# Case study: a nanobody on a bacterial glycosyltransferase

The target is a bacterial glycosyltransferase of family 25.

Target sequence: MEKVKVFIINLERSEDRKKIMQEQIQKLFTYNPNLKNQLEFKFFKAIDGSKNEHLQFKSHFPWWCQLVLGRELSDSEKSCFASHYSLWKKCQELNNPIIILEDDVIFSDEFLNNSNIIEKLLNSNYEYIRFYYLFDKRIHHLNNNFYISYENTGGTQGYFIHPNAAKKFIKKAKYWFKPVDDYMDMYYYNKIQNIIYKPFLLDLSHMETTITQRKKKLNIPSKIIREVARFYFSTLRFIFTKKYH

Starting nanobody, numbered sequentially from its first residue: QVQLQESGGGLVQAGGSLTLSCAVSGLTLRHITMGWFRQAPGKEREFVAAILRYLGSTYYTDSVKGRFTISRDNAKNTVFLQMNSLKPEDTAVYYCAAVDGVPIDEIPTAAPYAYWGQGTQVTVSS

Predicted complex (target, then binder):
């Protein structure tokens, strides 16, 4: 029986986070022993912006990001995007659904106590399912534990993803002009439904995220160019929401 | 073009064994949930067994549990139903069925399954 691979994005120098996540995995297998036969956890070496490893991806850094976003992405934001992008490619290579986790999460009671959780995800027909989000926004119930969002909910703490969704995320990520969590909320652009599992499968740990600690680049003062870009994406969102909502 | 082709049915004495096969074309077996259903004359189609996509978890109706085994061979794109300790009440037309995914609580329900084979007769004599 082949297991579902769970990739944990971890900076190589962050041994304390790795140890805490290993303890979380052990707790998960203790509370939900069925998962020992269903999940294979792997630490994935995060792209380290402090070591300039994000520069391997510089063909994805548009010179025009300052014009349309009003700022550049930070090295941390580029590195986070690169880590998720690399795992989307891995998902395509494996040609199987995977789970992607950041290294600062706690498995919730729903994850610990639901012996059928992985089969529920695998058999839902949803291709991208979020385990958590940052911003409390309107969501709409679909069926069972699944909800859909048409809002910017933020966060990349953990999600389940099929190869087809990974392919679509990659296809529209030729240029990285938004933080990766904002990009993944852009269902009207990348055509991937933003599905949320409730109750949440993850909680946040007490550890701060590396992205929140990065300094942002100075904004470009050209308000007109930013308003044109905002208008374009608002129009796409409106058209998509009307077509499918 | 999705096709499901059952084979391996026939006449067998009570207590005997039989293996049904379901050859799948047009779908990749690993990515779909497969079920076996049966229909006796004058009765509604009933669930027998299922094997879920990816992990291959198995589900059985109570009357066959411990006697029947569903399995798959992803390389041959074929699902099997091994039927042991057969009883006259197992006499039915057996159908394989396929679906991309189905909620766990709907696995024993025929309605979600999108593709069906033509069926193979199993007759268990006393």
């Amino acid at each position: 029986m082949e297991k579902v691979k769970v990739f944990i994005i971890n900076l190589e120098r962050s041994e304390d986070r790795k140890k805490i996540m290993q303890e979380q995995i052990q707790k998960l297998f203790t509370y939900n022993p069925n998962l020992k036969n269903q999940l294979e956890f792997k630490f994935f070496k995060a792209i380290d912006g402090s070591k300039n490893e994000h520069l391997q991806f510089k063909s994805h850094f548009p010179w025009w990001c300052q014009l349309v976003l009003g700022r550049e992405l930070s090295d941390s934001e580029k590195s986070c995007f690169a880590s998720h992008y690399s795992l989307w490619k891995k998902c395509q290579e494996l040609n199987n659904p995977i789970i992607i986790l950041e290294d600062d999460v706690i498995f919730s009671d729903e994850f610990l106590n639901n012996s059928n959780i992985i089969e529920k995800l695998l058999n839902s027909n949803y291709e991208y399912i979020r385990f958590y989000y940052l911003f409390d926004k309107r969501i709409h119930h679909l069926n069972n534990n699944f909800y859909i969002s048409y809002e910017n909910t933020g966060g990349t703490q953990g999600y389940f993803i099929h190869p087809n969704a990974a392919k679509k995320f990659i296809k529209k990520a030729k240029y990285w002009f938004k933080p990766v969590d904002d990009y993944m909320d852009m269902y009207y652009y990348n055509k991937i439904q933003n599905i949320i599992y409730k109750p949440f499968l993850l909680d946040l740990s007490h550890m701060e995220t590396t992205i929140t600690q990065r300094k942002k680049k100075l904004n470009i003062p050209s308000k007109i160019i930013r308003e044109v870009a905002r208008f374009y994406f608002s129009t796409l969102r409106f058209i998509f929401t009307k077509k499918y909502h | 073009q999705v096709q499901l082709q059952e084979s391996g049915g026939g006449l067998v004495q009570a207590g005997g064994s039989l293996t049904l096969s379901c050859a799948v074309s047009g779908l990749t077996l690993r990515h779909i949930t497969m079920g076996w259903f049966r229909q006796a004359p004058g009765k509604e189609r009933e669930f027998v067994a299922a094997i879920l996509r990816y992990l291959g978890s198995t589900y059985y109706t109570d009357s066959v549990k411990g006697r029947f085994t569903i399995s798959r061979d992803n390389a041959k794109n074929t699902v099997f139903l091994q039927m042991n300790s057969l009883k006259p009440e197992d006499t039915a037309v057996y159908y394989c069925a396929a679906v991309d995914g189905v909620p766990i609580d709907e696995i024993p329900t025929a309605a979600p399954y999108a593709y069906w084979g033509q069926g193979t007769q199993v007759t268990v004599s006393s």

Binding was never measured here: the structures and the outcomes alike were computed by a structure prediction model.

## Trial 1: arginine 53 to histidine

The first parent was the starting design, and the mutation fell in the second binding loop, CDR2. It was predicted to be strongly deleterious, so the parent stayed as it was. In the parent, the side chain of Arg53 hydrogen-bonded to the backbone of the target's Leu122, in a helix. With His53 the model gave no reliable placement of the binder, so no new contact can be described. Histidine is shorter than arginine and less firmly charged, which may have cost it that reach.

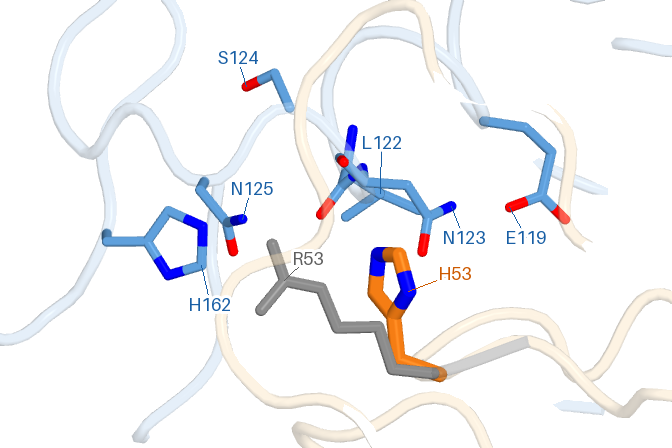
Close-up of arginine 53 to histidine, with the old side chain in gray, the new one in orange and target residues including Leu122, Asn123 and His162 in blue; the variant is laid onto the earlier design's pose. Only one of the repeated predictions is pictured each time, with dashes for its possible hydrogen bonds; the text counts only contacts that most of the models share.

## Trial 2: leucine 55 to glycine

This mutation was also in CDR2. By the score it was far inferior to the parent, which was kept. Leu55 had nestled against the target's Met1, Gln38, Glu119 and Leu122, a patch with both greasy and polar members. Gly55 has no side chain to fill that space, and the prediction no longer settled on a trustworthy complex. The loss of nonpolar bulk is the likely reason.

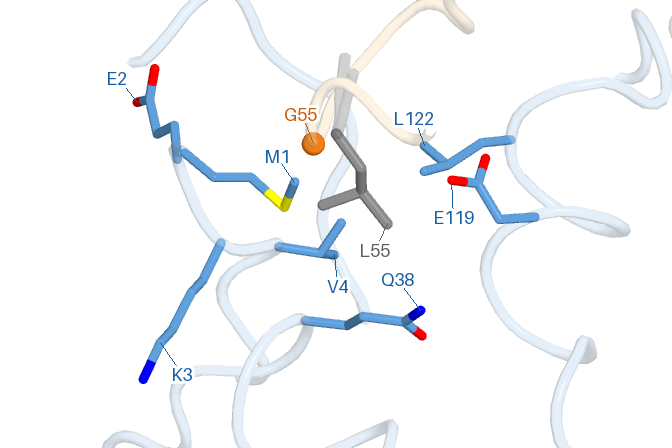
Close-up of leucine 55 to glycine, laid onto the earlier design's pose, with target residues including Met1, Gln38, Glu119 and Leu122.

## Trial 3: arginine 30 to tyrosine and isoleucine 104 to leucine

Two mutations were made together, one in CDR1 and one in CDR3. The pair was superior by the score, and both were carried into a new parent. Arg30 had hydrogen-bonded to the target's Asn96; Tyr30 lay against its Glu2 instead, while the binder's unchanged His31 took up a hydrogen bond to Asn96. At 104, isoleucine had touched Glu119 and Lys120, and leucine kept both and added Asn116. The binder's Ser57 also gained packing against Glu119. Leucine's different branching may have let it reach further, but the trial cannot say which mutation earned the predicted gain.

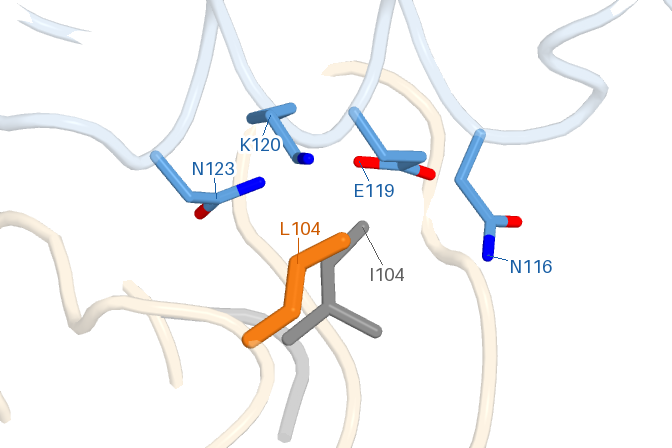
Close-up of isoleucine 104 to leucine, with the target's Asn116, Glu119, Lys120 and Asn123.

## Trial 4: arginine 53 to aspartate and glycine 101 to isoleucine

Here one mutation was in CDR2 and the other in CDR3. Together they were expected to make a far weaker binder, and neither was kept. In the parent, Arg53 still held the backbone of the target's Leu122 through its side chain, while Gly101 used its own backbone to hydrogen-bond to Asn125. The variant had no dependable pose. Aspartate reverses the charge at 53, and isoleucine adds bulk at 101; either could be at fault, although histidine at 53 had already failed alone in the predictions.

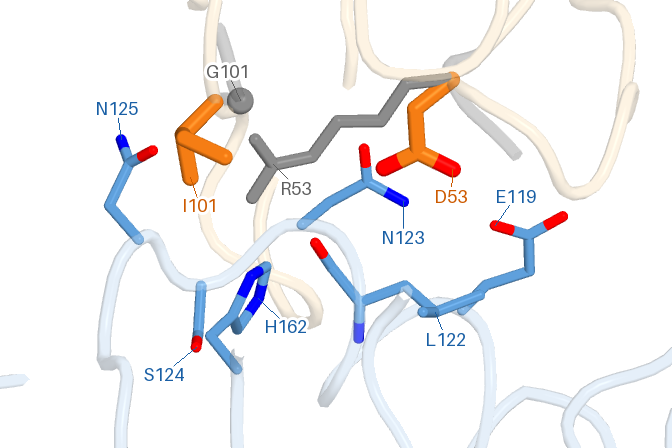
Close-up of glycine 101 to isoleucine and arginine 53 to aspartate, laid onto the earlier design's pose, with target residues including Leu122, Asn123 and Asn125.

## Trial 5: histidine 31 to arginine

This single mutation was in CDR1. It was predicted to be beneficial, and Arg31 became part of the parent. His31 had made one hydrogen bond, to the target's Asn96. Arg31 kept that bond and added another from its side chain to the backbone of the neighbouring Asn95. Arginine is longer and carries several hydrogen-bonding groups, which plausibly suits this polar loop of the target.

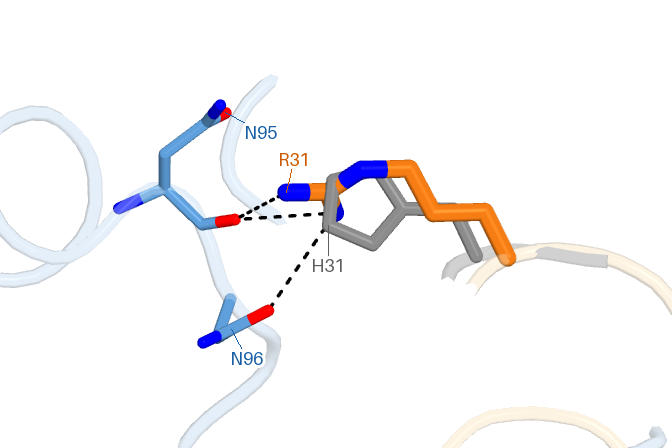
Close-up of histidine 31 to arginine, with the target's Asn95 and Asn96.

## Trial 6: arginine 31 to glutamate

The same CDR1 position was changed again. The variant was far inferior by the score, and the parent kept Arg31. That arginine had bonded to both Asn95 and Asn96 of the target; with Glu31, the model could not place the binder with any assurance. Glutamate is shorter and negatively charged, so it probably cannot replace arginine's hydrogen bonds to this loop.

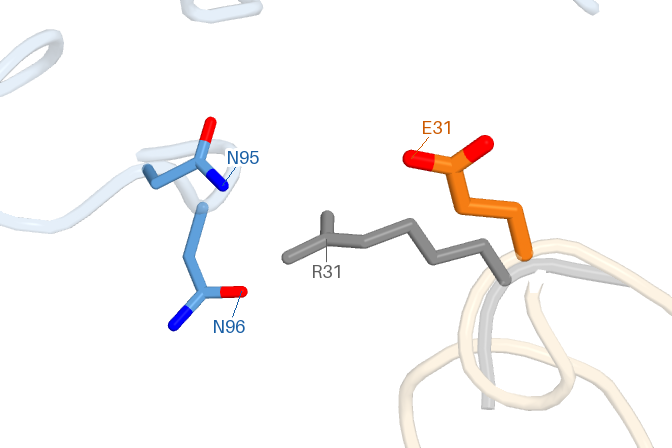
Close-up of arginine 31 to glutamate, with the target's Asn95 and Asn96.

## Trial 7: leucine 55 to glycine, in the newer parent

The mutation of trial 2 was repeated, now with Tyr30, Arg31 and Leu104 in the background. It was again predicted to be strongly deleterious, and Leu55 was retained. In this parent, Leu55 rested on the target's Gln38, Glu119 and Leu122. Glycine once more left the complex without a credible placement. The improvements elsewhere did not make up for the missing side chain, which fits the idea that nonpolar bulk is needed here.

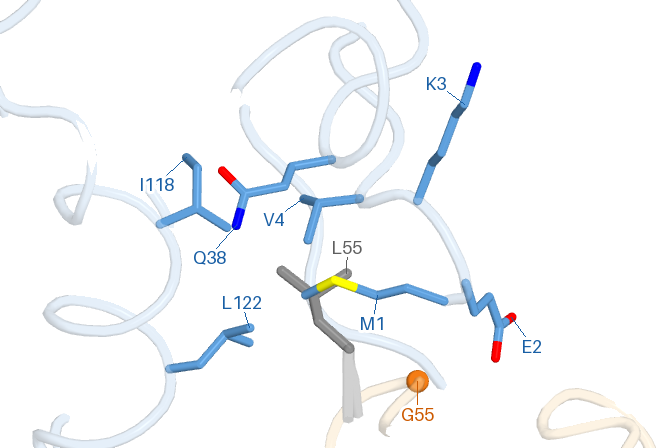
Close-up of leucine 55 to glycine in the newer parent, with target residues including Met1, Gln38, Ile118 and Leu122.

## Trial 8: glycine 101 to valine

This mutation was in CDR3. The variant was expected to be a far weaker binder, and the parent was unchanged. Gly101 had made only light contact with the target's Asn123 and Asn125. Val101 packed against Asn125, while Tyr30 gained contact with Glu2 and Leu55 with Ile118. Yet three other contacts vanished: the hydrogen bond from Thr33 to Asn123, the backbone pairing of Val102 with Asn123, and the packing of Leu104 on Asn116. The added side chain may have disturbed the close fit of the loop, so that a local gain came at a wider cost.

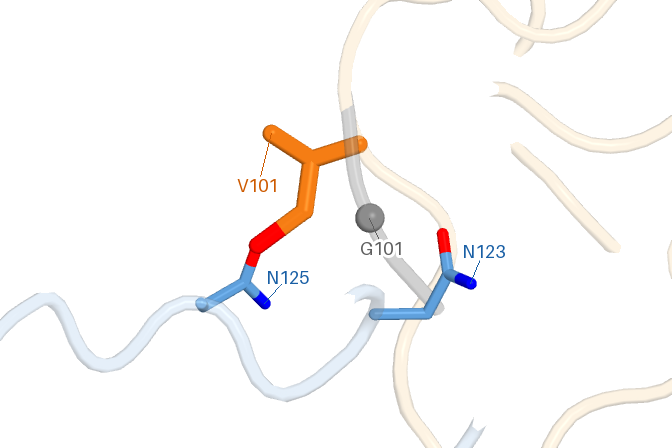
Close-up of glycine 101 to valine, with the target's Asn123 and Asn125.

## Trial 9: tyrosine 30 to lysine and leucine 52 to serine

These mutations were in CDR1 and CDR2. The pair was far inferior by the score, and neither entered the parent. Tyr30 had only brushed the target's Glu2 and Asn96, whereas Lys30 hydrogen-bonded to the backbone of Asn95. Leu52 had packed on Glu119 and Asn123; Ser52 gave a hydrogen bond to Glu119 instead. Arg53 switched its bond to the backbone of Asn123 and packed there too, and Arg31 kept a bond to Asn95 but lost the one to Asn96. Thr33 lost its bond to Asn123. Serine's smaller, polar side chain gives up nonpolar packing, but the contacts, several of them new, do not fully explain so large a drop.

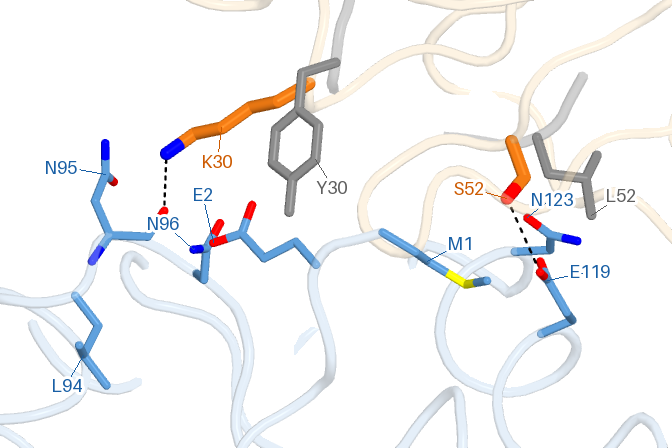
Close-up of tyrosine 30 to lysine and leucine 52 to serine, with target residues including Glu2, Asn95, Asn96, Glu119 and Asn123.

## Trial 10: aspartate 100 to threonine

This CDR3 mutation was predicted to be strongly deleterious, and Asp100 stayed. The aspartate had scarcely met the target's Asn125, and Thr100 held no lasting contact at all. Further away, Tyr30 gained packing on Glu2 and Leu55 on Ile118, but Thr33 lost its hydrogen bond to Asn123, Leu52 its packing on Asn123, and Ser57 its packing on Glu119. Threonine removes a negative charge, yet the direct contacts at 100 are too slight to explain the size of the effect.

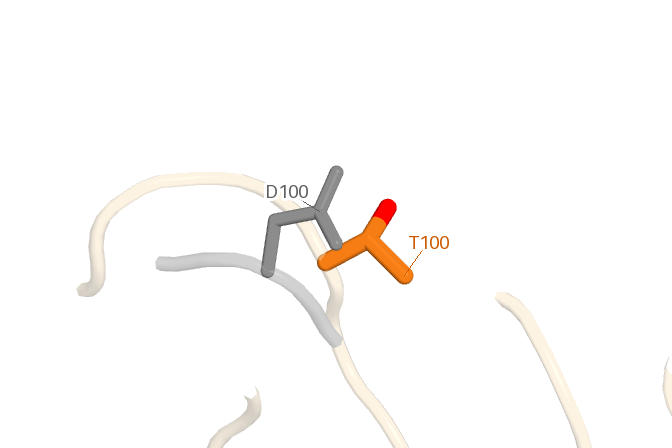
Close-up of aspartate 100 to threonine, with the old binder laid onto the new pose; no target residue is close enough to be drawn.

## Trial 11: tyrosine 54 to phenylalanine

The change, in CDR2, removed a single hydroxyl group. By the score the variant was far inferior, and the parent kept Tyr54. Its ring had packed on the target's Pro97, Leu122 and His162. Phenylalanine retains the aromatic ring, but the model found no firm placement for the variant. The parent showed no hydrogen bond from this tyrosine, so the contacts leave the predicted loss unexplained.

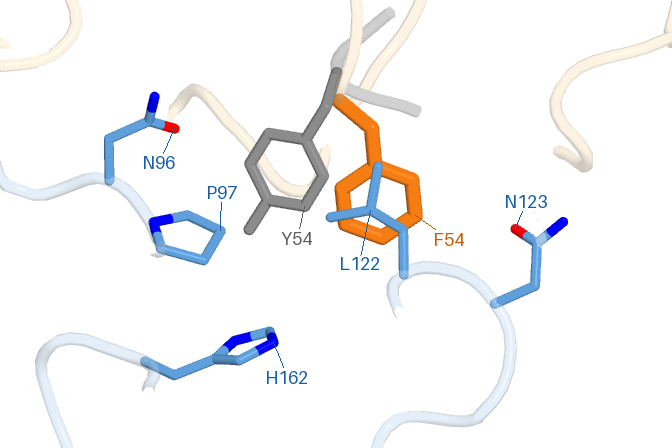
Close-up of tyrosine 54 to phenylalanine, with target residues including Pro97, Leu122 and His162.

## Trial 12: arginine 31 to tyrosine and serine 57 to tyrosine

Two tyrosines were introduced, in CDR1 and CDR2. The double variant was expected to be a far weaker binder, and both mutations were dropped. Arg31 had bonded to the target's Asn95 and Asn96, and Ser57 had both hydrogen-bonded to and packed on Glu119. No convincing complex emerged with the tyrosines. Losing arginine's charge, or adding bulk at 57, might be responsible; the trial does not separate them.

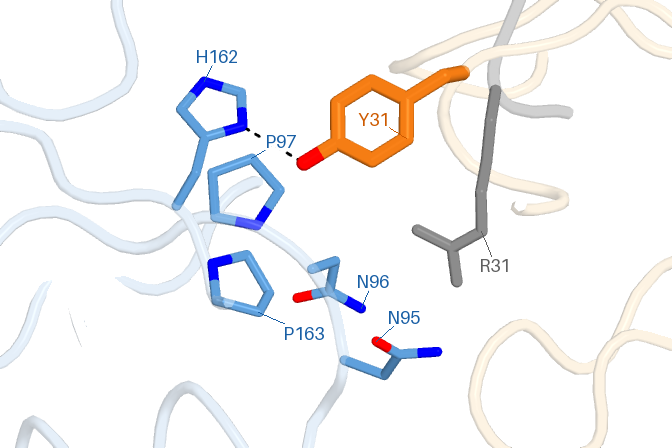
Close-up of arginine 31 to tyrosine, with target residues including Asn95, Asn96, Pro97 and His162.

## Trial 13: valine 102 to alanine and leucine 104 to isoleucine

Both mutations were in CDR3. Together they were predicted to be strongly deleterious, and the parent went on unaltered. Val102 had paired with the target's Asn123, backbone to backbone, while Leu104 had packed on Asn116, Glu119 and Lys120. In the variant the binder moved, neither residue kept a stable contact, and Thr33 lost its bond to Asn123. Alanine offers less nonpolar bulk than valine, but the effects of the two mutations cannot be told apart.

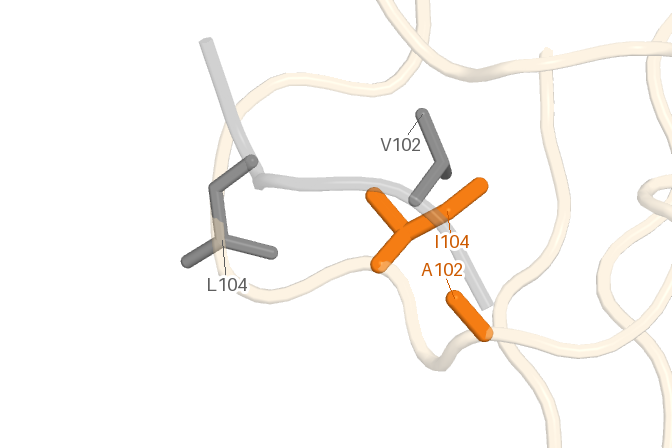
Close-up of leucine 104 to isoleucine and valine 102 to alanine, with the old binder laid onto the new pose; no target residue is close enough to be drawn.

## Trial 14: tyrosine 30 to phenylalanine and leucine 52 to isoleucine

This pair, in CDR1 and CDR2, made conservative changes. It was nonetheless far inferior by the score, and neither mutation was adopted. Tyr30 had touched the target's Glu2 and Asn96 only lightly, and Leu52 had packed on Glu119 and Asn123. The prediction gave no dependable arrangement for the variant. One mutation removes a hydroxyl and the other reshapes a nonpolar side chain, but the contacts do not show which mattered.

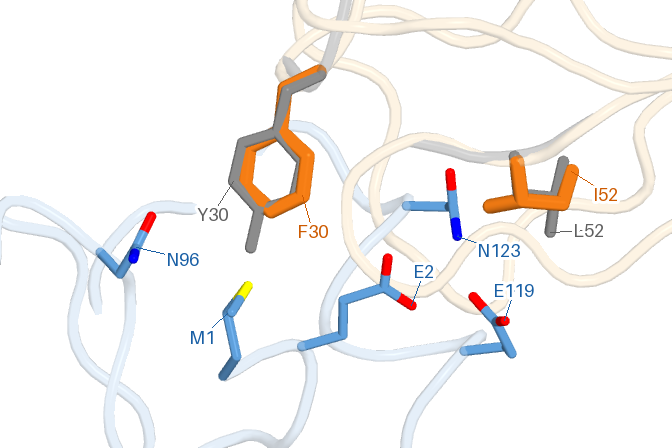
Close-up of tyrosine 30 to phenylalanine and leucine 52 to isoleucine, laid onto the earlier design's pose, with target residues including Glu2, Asn96, Glu119 and Asn123.

## Trial 15: glycine 101 to threonine

Position 101 in CDR3 was mutated once more. The variant was predicted to be strongly deleterious, so glycine remained in the parent. Gly101's light contact with the target's Asn123 and Asn125 was gone. Tyr30 gained packing on Glu2 and Asn96, and Leu55 on Ile118, but Thr33 lost its bond to Asn123, Leu52 its packing there, and Ser57 its packing on Glu119. As with valine, a side chain at this position may simply take up too much room.

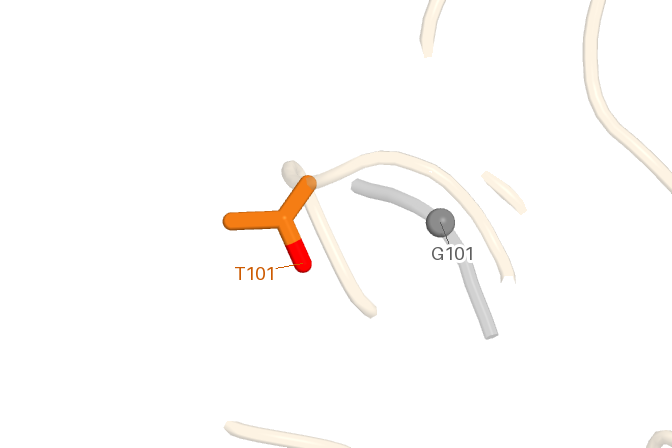
Close-up of glycine 101 to threonine, with the old binder laid onto the new pose; no target residue is close enough to be drawn.

## Trial 16: proline 108 to glycine

This mutation was in CDR3, at a residue away from the target. The variant was superior by the score, and Gly108 joined the parent. Neither proline nor glycine made a steady contact. The differences appeared in CDR1: Tyr30 now packed on the target's Met1 and Asn96 and hydrogen-bonded to Asn96, while Arg31 gave up its own bond to Asn96. Glycine is more flexible than proline and may have eased the loop, but the contacts do not show how that would reach CDR1.

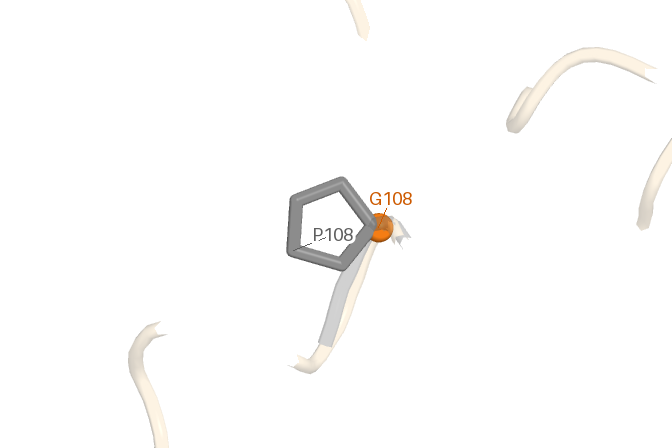
Close-up of proline 108 to glycine; no target residue is close enough to be drawn.

## Trial 17: leucine 104 to phenylalanine

The mutation was in CDR3. It was predicted to be neutral, and the parent kept leucine. Phe104 packed on the same three target residues as Leu104 had: Asn116, Glu119 and Lys120. Arg53 also gained packing on Asn123, with no predicted benefit overall. Both side chains are large and nonpolar, which probably explains why one could stand in for the other.

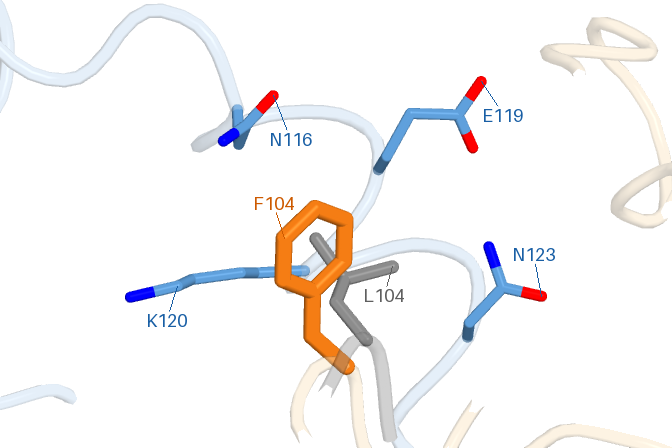
Close-up of leucine 104 to phenylalanine, with the target's Asn116, Glu119, Lys120 and Asn123.

## The best design

The best design was the parent from trial 16. It carries tyrosine 30, arginine 31, leucine 104 and glycine 108, and is predicted to be far superior to the starting design.

Final sequence: QVQLQESGGGLVQAGGSLTLSCAVSGLTLYRITMGWFRQAPGKEREFVAAILRYLGSTYYTDSVKGRFTISRDNAKNTVFLQMNSLKPEDTAVYYCAAVDGVPLDEIGTAAPYAYWGQGTQVTVSS

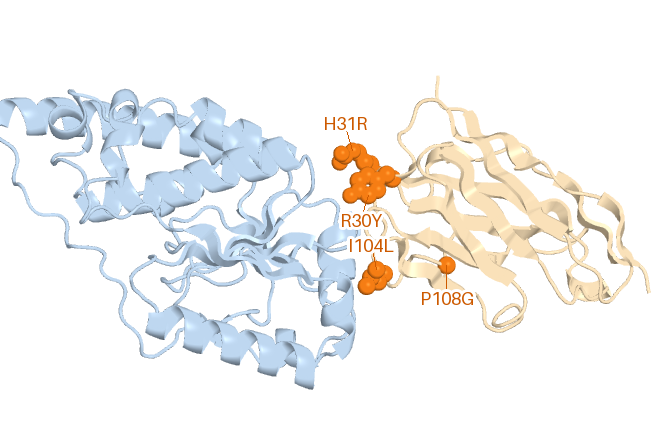
The whole final complex, with the target in pale blue, the binder in pale orange and the side chains that differ from the start as orange spheres.

## What this target wants from a binder

The predictions favor a polar, hydrogen-bonding CDR1 against the target's Asn95 and Asn96. Arginine is the best residue tried at 31: it outscored histidine, and glutamate alone was strongly disfavored. Tyrosine suits 30, where it reaches Met1 and Asn96 in the final model, though every change there came with another mutation. Thr33 was never mutated, but its bond to Asn123 was missing from several poor variants.

CDR2 carries much of the interface. The predictions favor a long, positively charged arginine at 53 to hold the backbone of Leu122, a tyrosine at 54 against Pro97, Leu122 and His162, and a nonpolar leucine at 55. Histidine at 53, phenylalanine at 54 and glycine at 55 are best avoided. Leu52 and Ser57 also appear worth keeping, with less certainty, since they were changed only in pairs.

In CDR3, glycine is favored at 101: valine and threonine each fared far worse alone, as did isoleucine in a pair. Asp100 is also worth keeping, for reasons the contacts do not reveal. A large nonpolar side chain suits 104, where leucine and phenylalanine scored alike; isoleucine's standing is unsettled, because it was compared only in pairs. Val102 is probably best left alone, with the same caveat. Finally, glycine over proline at 108 is a reminder that a residue which never touches the target can still alter the predicted result.